# A minibinder at the surface of a DUF4314 protein

Our starting design is an 84-residue minibinder that lays a strand and a helix against its target, a DUF4314 domain-containing protein from Actinomycetes.

The target sequence, which may be one domain of the protein: MTPGQRVRLIATSYPYTTLRPGVLGTVAFVDDLGTVHVDWDTGSNLGLIPGEDSWETLPTEKPEK

The starting binder: GNSSSSDLVPIIIPIPEPNGEPGNRIAAWVPASLSSRLREKIEELAEEVIEEELRRRGGVYSNELVKAVASKLSSRIKELLAAQ

The two are predicted to dock like this:
């Protein structure tokens, strides 16, 4: 995961989140413990924990020519 | 050999957000075989690091806060486990 990648949430194990499946966000950083922090388009900063949460990365737009 | 490797399990560490979100969390990954005493020690260390970083930053939640907490915890947990 690299900062600036677009992601879509599939599922999260955190029951207190207000995020719903399908929400889009942009990866802000991956911390030194391995949590992927996302600036969700809804304004949330909920981190994604590998093995606990599911998400998909969205394809990078190909260069115009 | 075909042994079941020790699985890593997350210690979930809550980090409150000031924007009215229910909160965030990060995960520290430790061996599933870790003793209860050591898990509790790591949880206490995490709370101390979070409090310290919030105090250093005037109680302001930010990506910089989270980066600092994660970095310090990563180092301190590695030292703790290496000392066992």
């Amino acid at each position: 995961m690299t900062p600036g990648q677009r992601v879509r949430l599939i599922a999260t194990s955190y029951p207190y989140t207000t995020l719903r499946p399908g929400v889009l966000g942009t990866v802000a950083f991956v911390d030194d413990l391995g949590t992927v922090h996302v600036d969700w388009d809804t304004g949330s900063n909920l981190g994604l924990i590998p093995g606990e949460d599911s998400w998909e990365t969205l394809p990078t737009e190909k260069p115009e020519k | 050999g075909n042994s079941s490797s020790s699985d890593l399990v997350p210690i979930i560490i809550p980090i409150p957000e000031p924007n009215g979100e229910p909160g965030n969390r990060i995960a520290a990954w430790v061996p599933a075989s870790l003793s209860s005493r050591l898990r509790e020690k790591i949880e206490e260390l995490a709370e101390e690091v979070i409090e310290e970083e919030l105090r250093r930053r005037g109680g302001v939640y930010s990506n910089e806060l989270v980066k600092a907490v994660a970095s310090k915890l990563s180092s301190r947990i590695k030292e703790l486990l290496a000392a066992q």

Every structure here, and every gain, loss or tie, is calculated rather than measured.

The binder's second strand runs past the target's Leu33, Thr35 and the loop from Asn45 to Pro50. Its second helix rests on the target's Phe29, His37 and Asp31 to Leu33. Each variant makes replacements in the best binder so far, which we call the reference.

## The binder's loops and the rim near target Tyr16

We begin with P18K, E21L and G23L. Binder Pro18 and Glu21 have no steady contact, and Gly23 grazes the target's Tyr14 and Leu46. Computed binding goes up, and this becomes the reference. Leu21 now packs on the target's Tyr16, Leu23 brushes the surrounding loops, and Lys18 stays free. Covering an aromatic patch with leucines plausibly helps, though we cannot divide the credit.

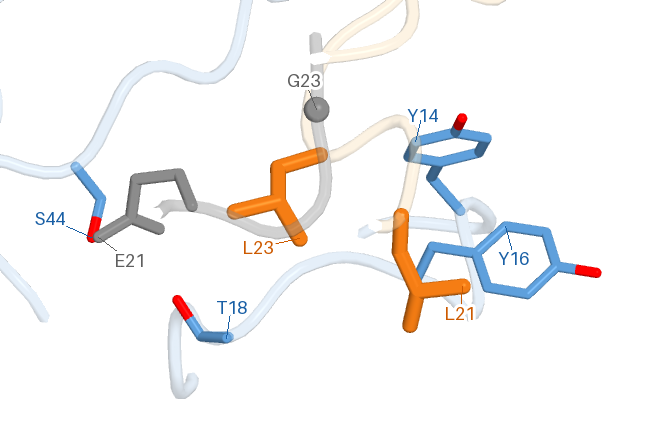
G23L and E21L near target Tyr14, Tyr16, Thr18 and Ser44, with old side chains gray, new ones orange and target residues blue. Dashes in these pictures mark polar contacts in a single prediction; only those that persist from model to model count as bonds in the text.

Variant 2 makes S3P and V69I, at binder positions with no lasting hold on the target. The pair is predicted to improve binding, and we keep it. Neither new residue reaches the target. Binder Pro22 settles against the target's Tyr16, but any benefit from the replacements looks indirect.

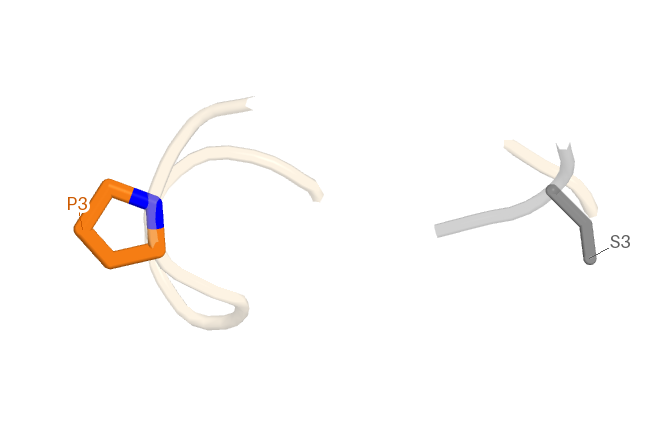
S3P, with the old binder overlaid on the new pose and no target residue near enough to draw.

## The second strand and second helix

Variant 3 combines A28M and A70Q. Both alanines touch the target's Leu33, and Ala70 also meets its Asp31. Computed binding goes down sharply, so the reference stays. The model cannot place this binder with confidence. Perhaps the longer side chains do not fit where the alanines did.

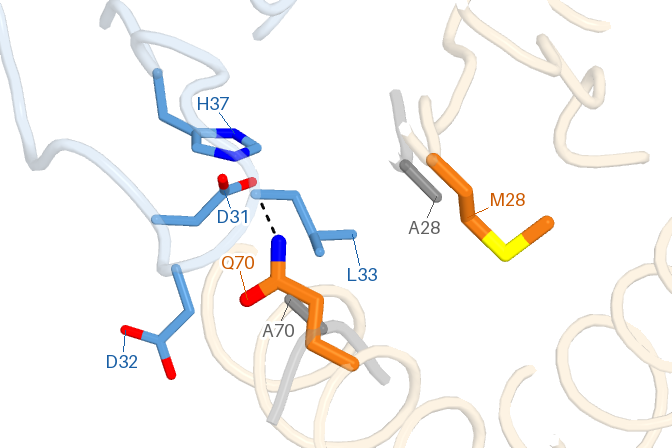
A70Q and A28M beside target Asp31, Asp32, Leu33 and His37.

Next come R25V, K67V and A70W. Binder Arg25 packs on the target's Tyr14, Leu46 and Ile49, hydrogen-bonds to its Gly47 backbone and forms a salt bridge with its Asp53. Lys67 lies on the target's Phe29, and Ala70 on its Asp31 and Leu33. This variant is far less likely to bind, by the model, and is dropped. No reliable pose emerges. Valine lacks arginine's reach and charge, and tryptophan may crowd the helix face; either could be responsible.

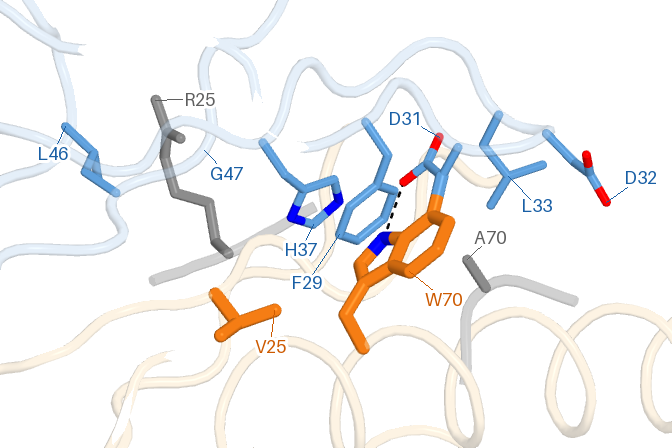
R25V and A70W among target Phe29, Asp31, Leu33, His37, Leu46 and Gly47.

Variant 5 carries L23P and N24T. Binder Leu23 skims the target's loops, while Asn24 hydrogen-bonds to the backbone of target Asn45 and Gly47 and packs on Asn45 and Leu46. The change is predicted to impair binding, and we discard it. Thr24 keeps the hydrogen bonds but loses the packing, and Pro23 no longer reaches the target's tyrosines. Those bonds alone seem insufficient.

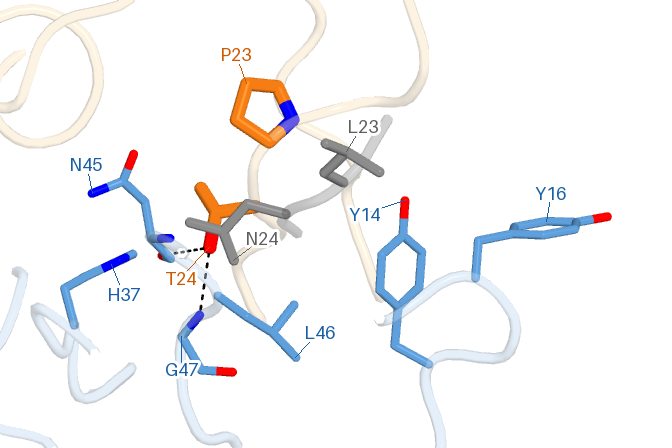
N24T and L23P near target Tyr14, Tyr16, Asn45, Leu46 and Gly47.

Now take P14L with R25E. Binder Pro14 only grazes the target's Tyr14, and Arg25 pairs with its Asp53. Computed binding goes down steeply, leaving the reference in place. Leu14 packs on that tyrosine, and Glu25 retains the arginine's packing partners. However, the bond to target Gly47 is gone and a negative charge now sits near target Asp53. Repulsion where there was attraction is the likely cost.

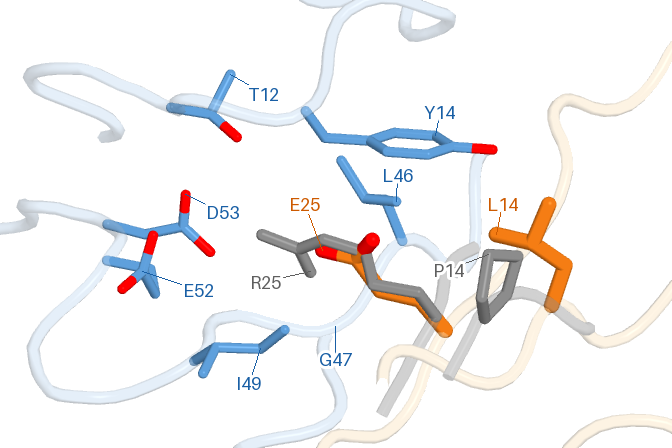
R25E and P14L near target Tyr14, Leu46, Gly47, Ile49 and Asp53.

## The target's stretch from Ile49 to Asp53

Variant 7 brings P10L, L23G and W29R. Binder Pro10 lightly touches the target's Glu52, Leu23 skims its tyrosine loop, and Trp29 packs on its Ile49 and Pro50. By the model, the result is less likely to bind, and we set it aside. Leu10 packs on target Glu52, Gly23 touches less, and Arg29 trades the ring's packing for a hydrogen bond to the target's Pro50 backbone. That may be a poor trade on a nonpolar patch.

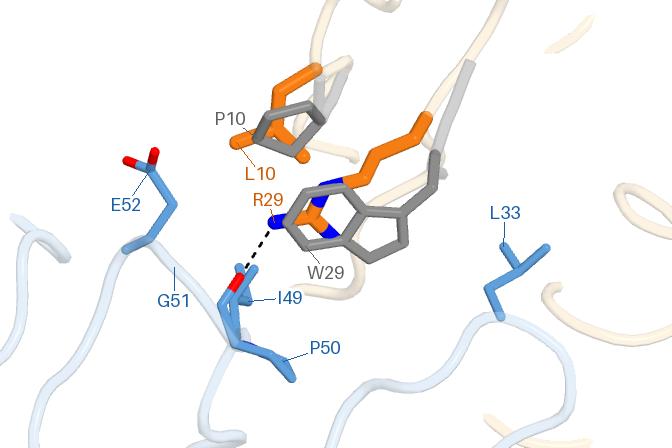
W29R and P10L beside target Ile49, Pro50, Gly51 and Glu52.

Variant 8 makes P14V, W29K and Y61H. Binder Pro14 brushes the target's Tyr14, Trp29 covers its Ile49 and Pro50, and Tyr61 leans on its Asn45. Computed binding goes down, and the reference stands. Val14 changes little, His61 loses contact, and Lys29 bonds to the target's Pro50 backbone as arginine did. Lost aromatic packing probably contributes.

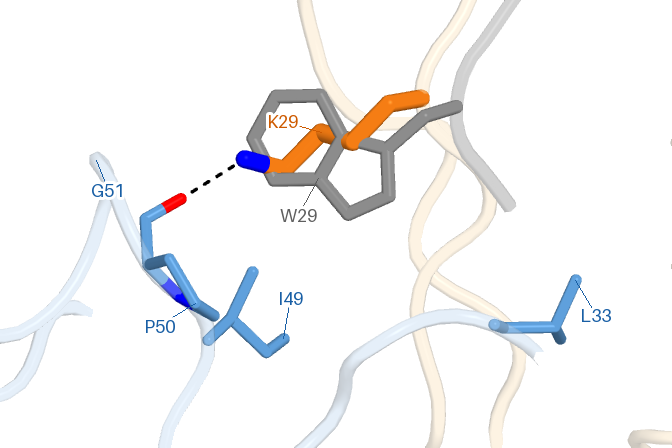
W29K near target Leu33, Ile49, Pro50 and Gly51.

Consider I12L, R25V and L73E together. Binder Ile12 packs on the target's Glu52, Arg25 bridges to its Asp53, and Leu73 meets its Leu33. These replacements are predicted to impair binding severely and are not kept. The pose becomes uncertain. Losing the arginine is again a suspect, as is putting a charge against a leucine.

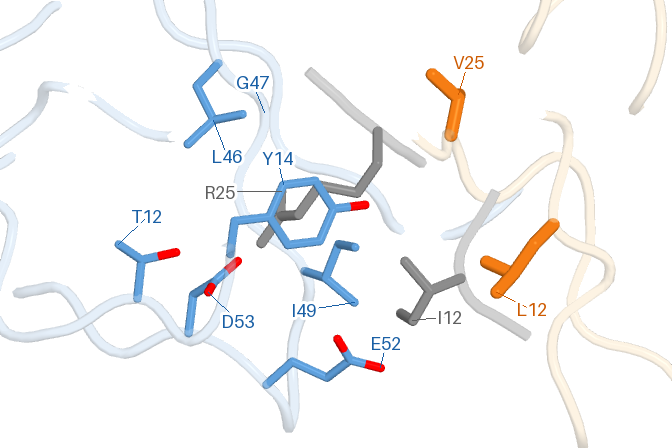
R25V and I12L near target Tyr14, Leu46, Ile49, Glu52 and Asp53.

## The helix face, strand ends and N-terminus

Variant 10 pairs K67M with S74H. Binder Lys67 rests on the target's Phe29, and Ser74 on its Asp32 and Leu33. Computed binding is essentially unchanged, so we keep the reference. Both new residues hold the same partners, although binder Asn24 loses its bond to target Asn45. These helix positions appear to allow some latitude.

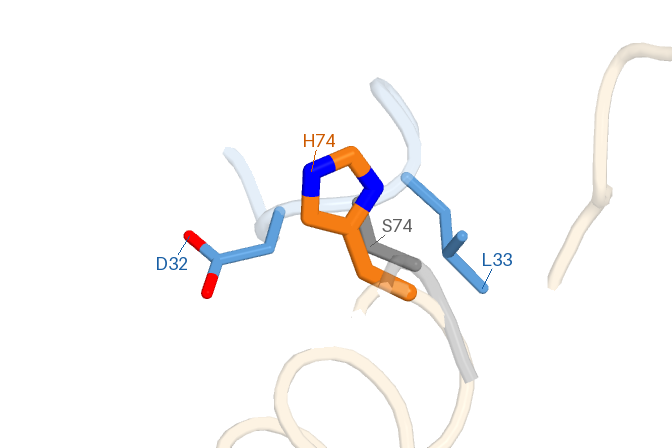
S74H beside target Asp32 and Leu33.

Variant 11 combines L23I, at the binder's light contact with the target's loops, and W29R, at the ring covering target Ile49 and Pro50. It is less likely to bind, by the model, and is dropped. Ile23 still grazes the target's tyrosines, while Arg29 again swaps packing for a backbone bond to target Pro50. With so mild a partner replacement, suspicion falls mainly on losing tryptophan.

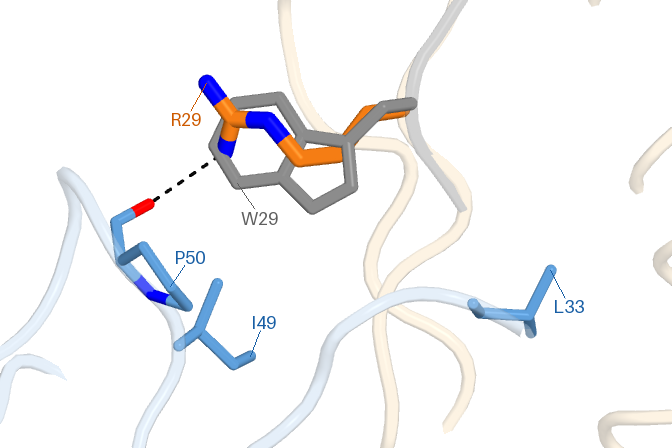
W29R next to target Leu33, Ile49 and Pro50.

Then we have N2P and D7E, near the binder's N-terminus, where neither old residue steadily touches the target. Computed binding goes up, giving us a new reference. Pro2 and Glu7 make no steady contact either, so the interface does not explain the gain.

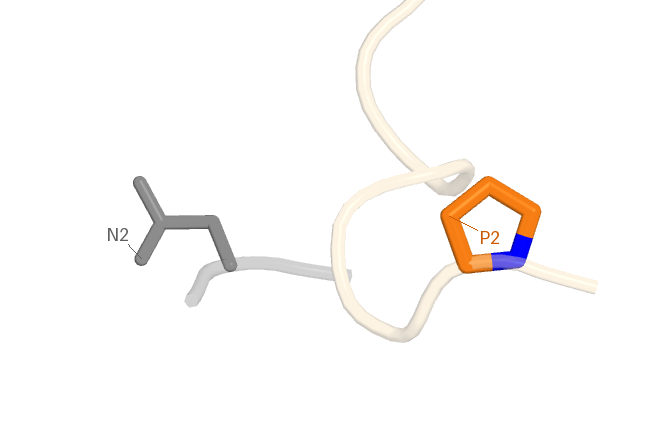
N2P, with the old binder superposed on the new pose and no target residue within drawing range.

Variant 13 introduces L23R and N24E. Binder Leu23 brushes the target's Tyr14, Tyr16 and Leu46, and Asn24 bonds to the backbone of its Asn45 and Gly47. The model predicts impaired binding, so we pass over it. Arg23 makes only glancing contact, and Glu24 keeps the bond to target Gly47 but lets go of Asn45. Binder Ala27 and Ser71 also lose hydrogen bonds, suggesting a wider disturbance of the fit.

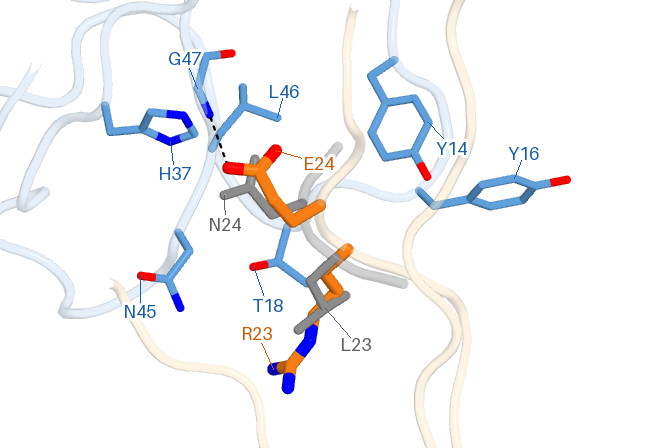
N24E and L23R near target Tyr14, Tyr16, Asn45, Leu46 and Gly47.

In variant 14 we have P10W, I26V and A28D. Binder Pro10 packs on the target's Glu52, while Ile26 and Ala28 meet its Leu33. Computed binding goes down a long way, and the reference holds. There is no trustworthy pose to inspect. An aspartate beside a leucine, near the target's acidic Asp31 and Asp32, could be unfavorable, but so could the bulky tryptophan.

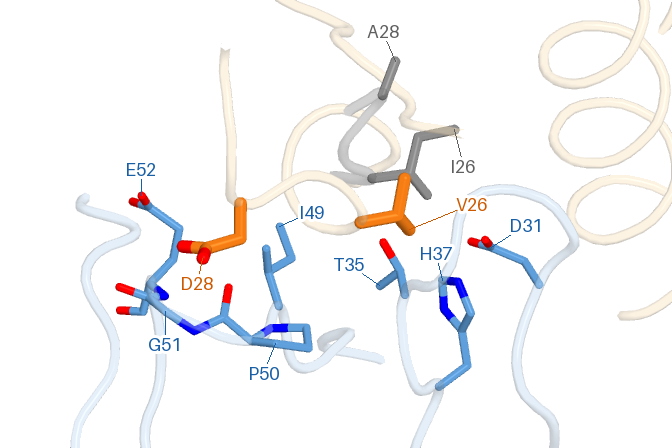
A28D and I26V, with the variant overlaid on the earlier design's pose, near target Asp31, Thr35, His37 and Ile49.

## Around the target's Asn45

Variant 15 makes L23Y and N24K. Binder Leu23 skims the target's tyrosines, and Asn24 grips its Asn45 to Gly47 segment. This binder is much less likely to bind, by the model, and is discarded. Tyr23 hydrogen-bonds to target Asn45, and Lys24 reaches target His37. Yet neither Lys24 nor Arg25 now bonds to the target's Gly47 backbone. The new bonds seem to come at the expense of the strand's seating.

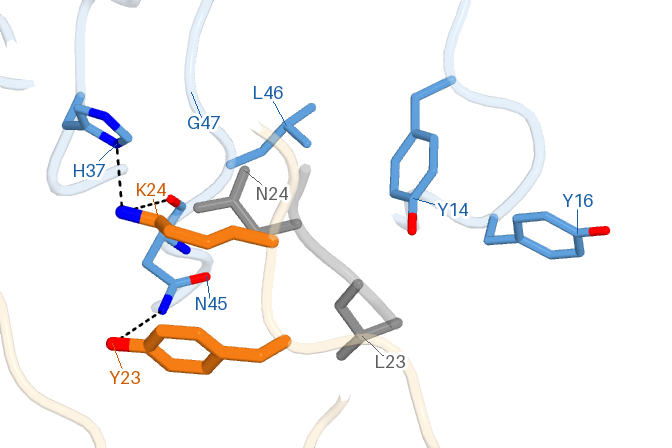
N24K and L23Y near target His37, Asn45, Leu46 and Gly47.

Variant 16 brings L34K, E47R and V66T. Binder Leu34 and Glu47, on the first helix, have no steady contact; Val66 packs on the target's Phe29 and His37. The combination is predicted to improve binding and becomes the reference. Lys34 and Arg47 remain free, Thr66 packs on target Asn45, and binder Glu17 gains hydrogen bonds to target Ser44 and the Asn45 backbone. Binder Ala27 loses its bond to target Thr35, and Ala28 leaves target Leu33. The new polar contacts may help, as may extra positive charge against an acidic target.

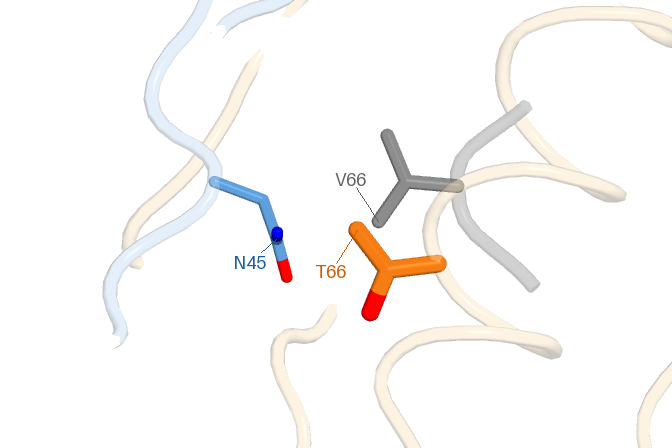
V66T beside target Asn45, with the old binder overlaid on the new pose.

Next are P14E and L23D, where both old binder residues graze the target's Tyr14 and the leucine also brushes its Tyr16, Thr17 and Leu46. Computed binding goes down, and we keep neither. Glu14 hydrogen-bonds to target Tyr14, Asp23 makes only faint contact, and binder Thr66 leaves target Asn45. Added negative charge may suit this acidic target poorly.

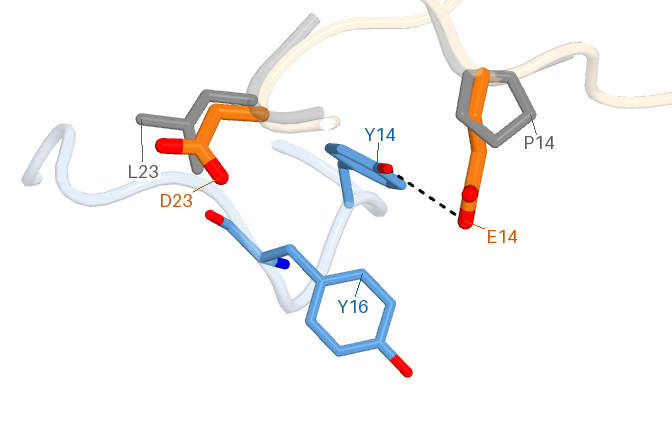
L23D and P14E near target Tyr14 and Tyr16.

Variant 18 combines E17Q, L23Y and K78R. Binder Glu17 bonds to target Ser44 and the backbone of Asn45 and Leu46, Leu23 skims the target's loops, and Lys78 packs on its Asp32. The model predicts greatly impaired binding, so the reference remains. Gln17 and Arg78 lose contact. Tyr23 again bonds to target Asn45, and binder Arg25 again comes off target Leu46. The tyrosine may displace the strand, though losing Glu17's bonds could matter too.

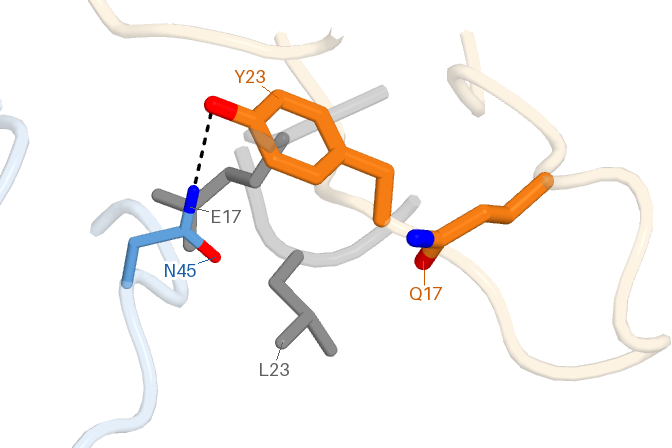
L23Y and E17Q near target Asn45, with the old binder overlaid on the new pose.

## What this surface asks for

The best design overall is variant 16, which carries N2P, S3P, D7E, P18K, E21L, G23L, L34K, E47R, V66T and V69I. Its modelled interface is confident, and it is far more likely to bind than the start, by the model.

Its sequence: GPPSSSELVPIIIPIPEKNGLPLNRIAAWVPASKSSRLREKIEELAREVIEEELRRRGGVYSNELTKAIASKLSSRIKELLAAQ

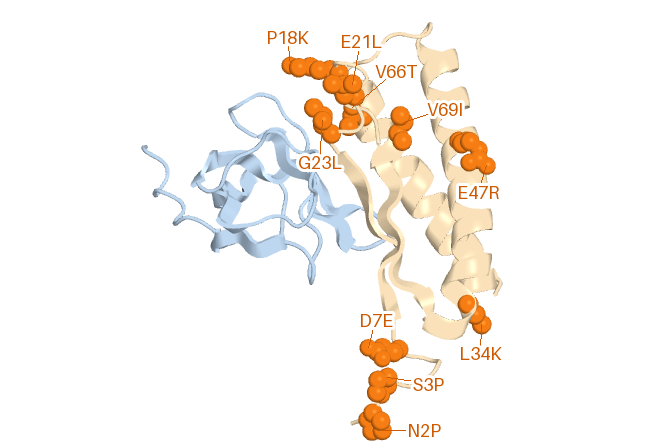
The final complex, with the target pale blue, the binder pale orange and side chains that differ from the start shown as orange spheres.

Since replacements always came in groups, each preference is an inference. On the binder's second strand, the predictions favor Arg25, whose long chain lies on the target's Tyr14, Leu46 and Ile49 and whose charge meets its Asp53. They favor Asn24 against the backbone of target Asn45 and Gly47, and tryptophan at 29, which ends up packing on target Glu52.

In the binder's loop, they favor Glu17 for hydrogen bonds around target Ser44, and leucine at 23, despite its light contact. Along the second helix, they favor a small Ala70, accept threonine at 66, and tolerate methionine at 67 with histidine at 74.

The predictions argue against short or acidic side chains at binder position 25, basic ones at 29, tyrosine at 23, and anything tried that is larger than alanine at 28 or 70. Above all, they disfavor gaining a hydrogen bond at the cost of the strand's existing fit.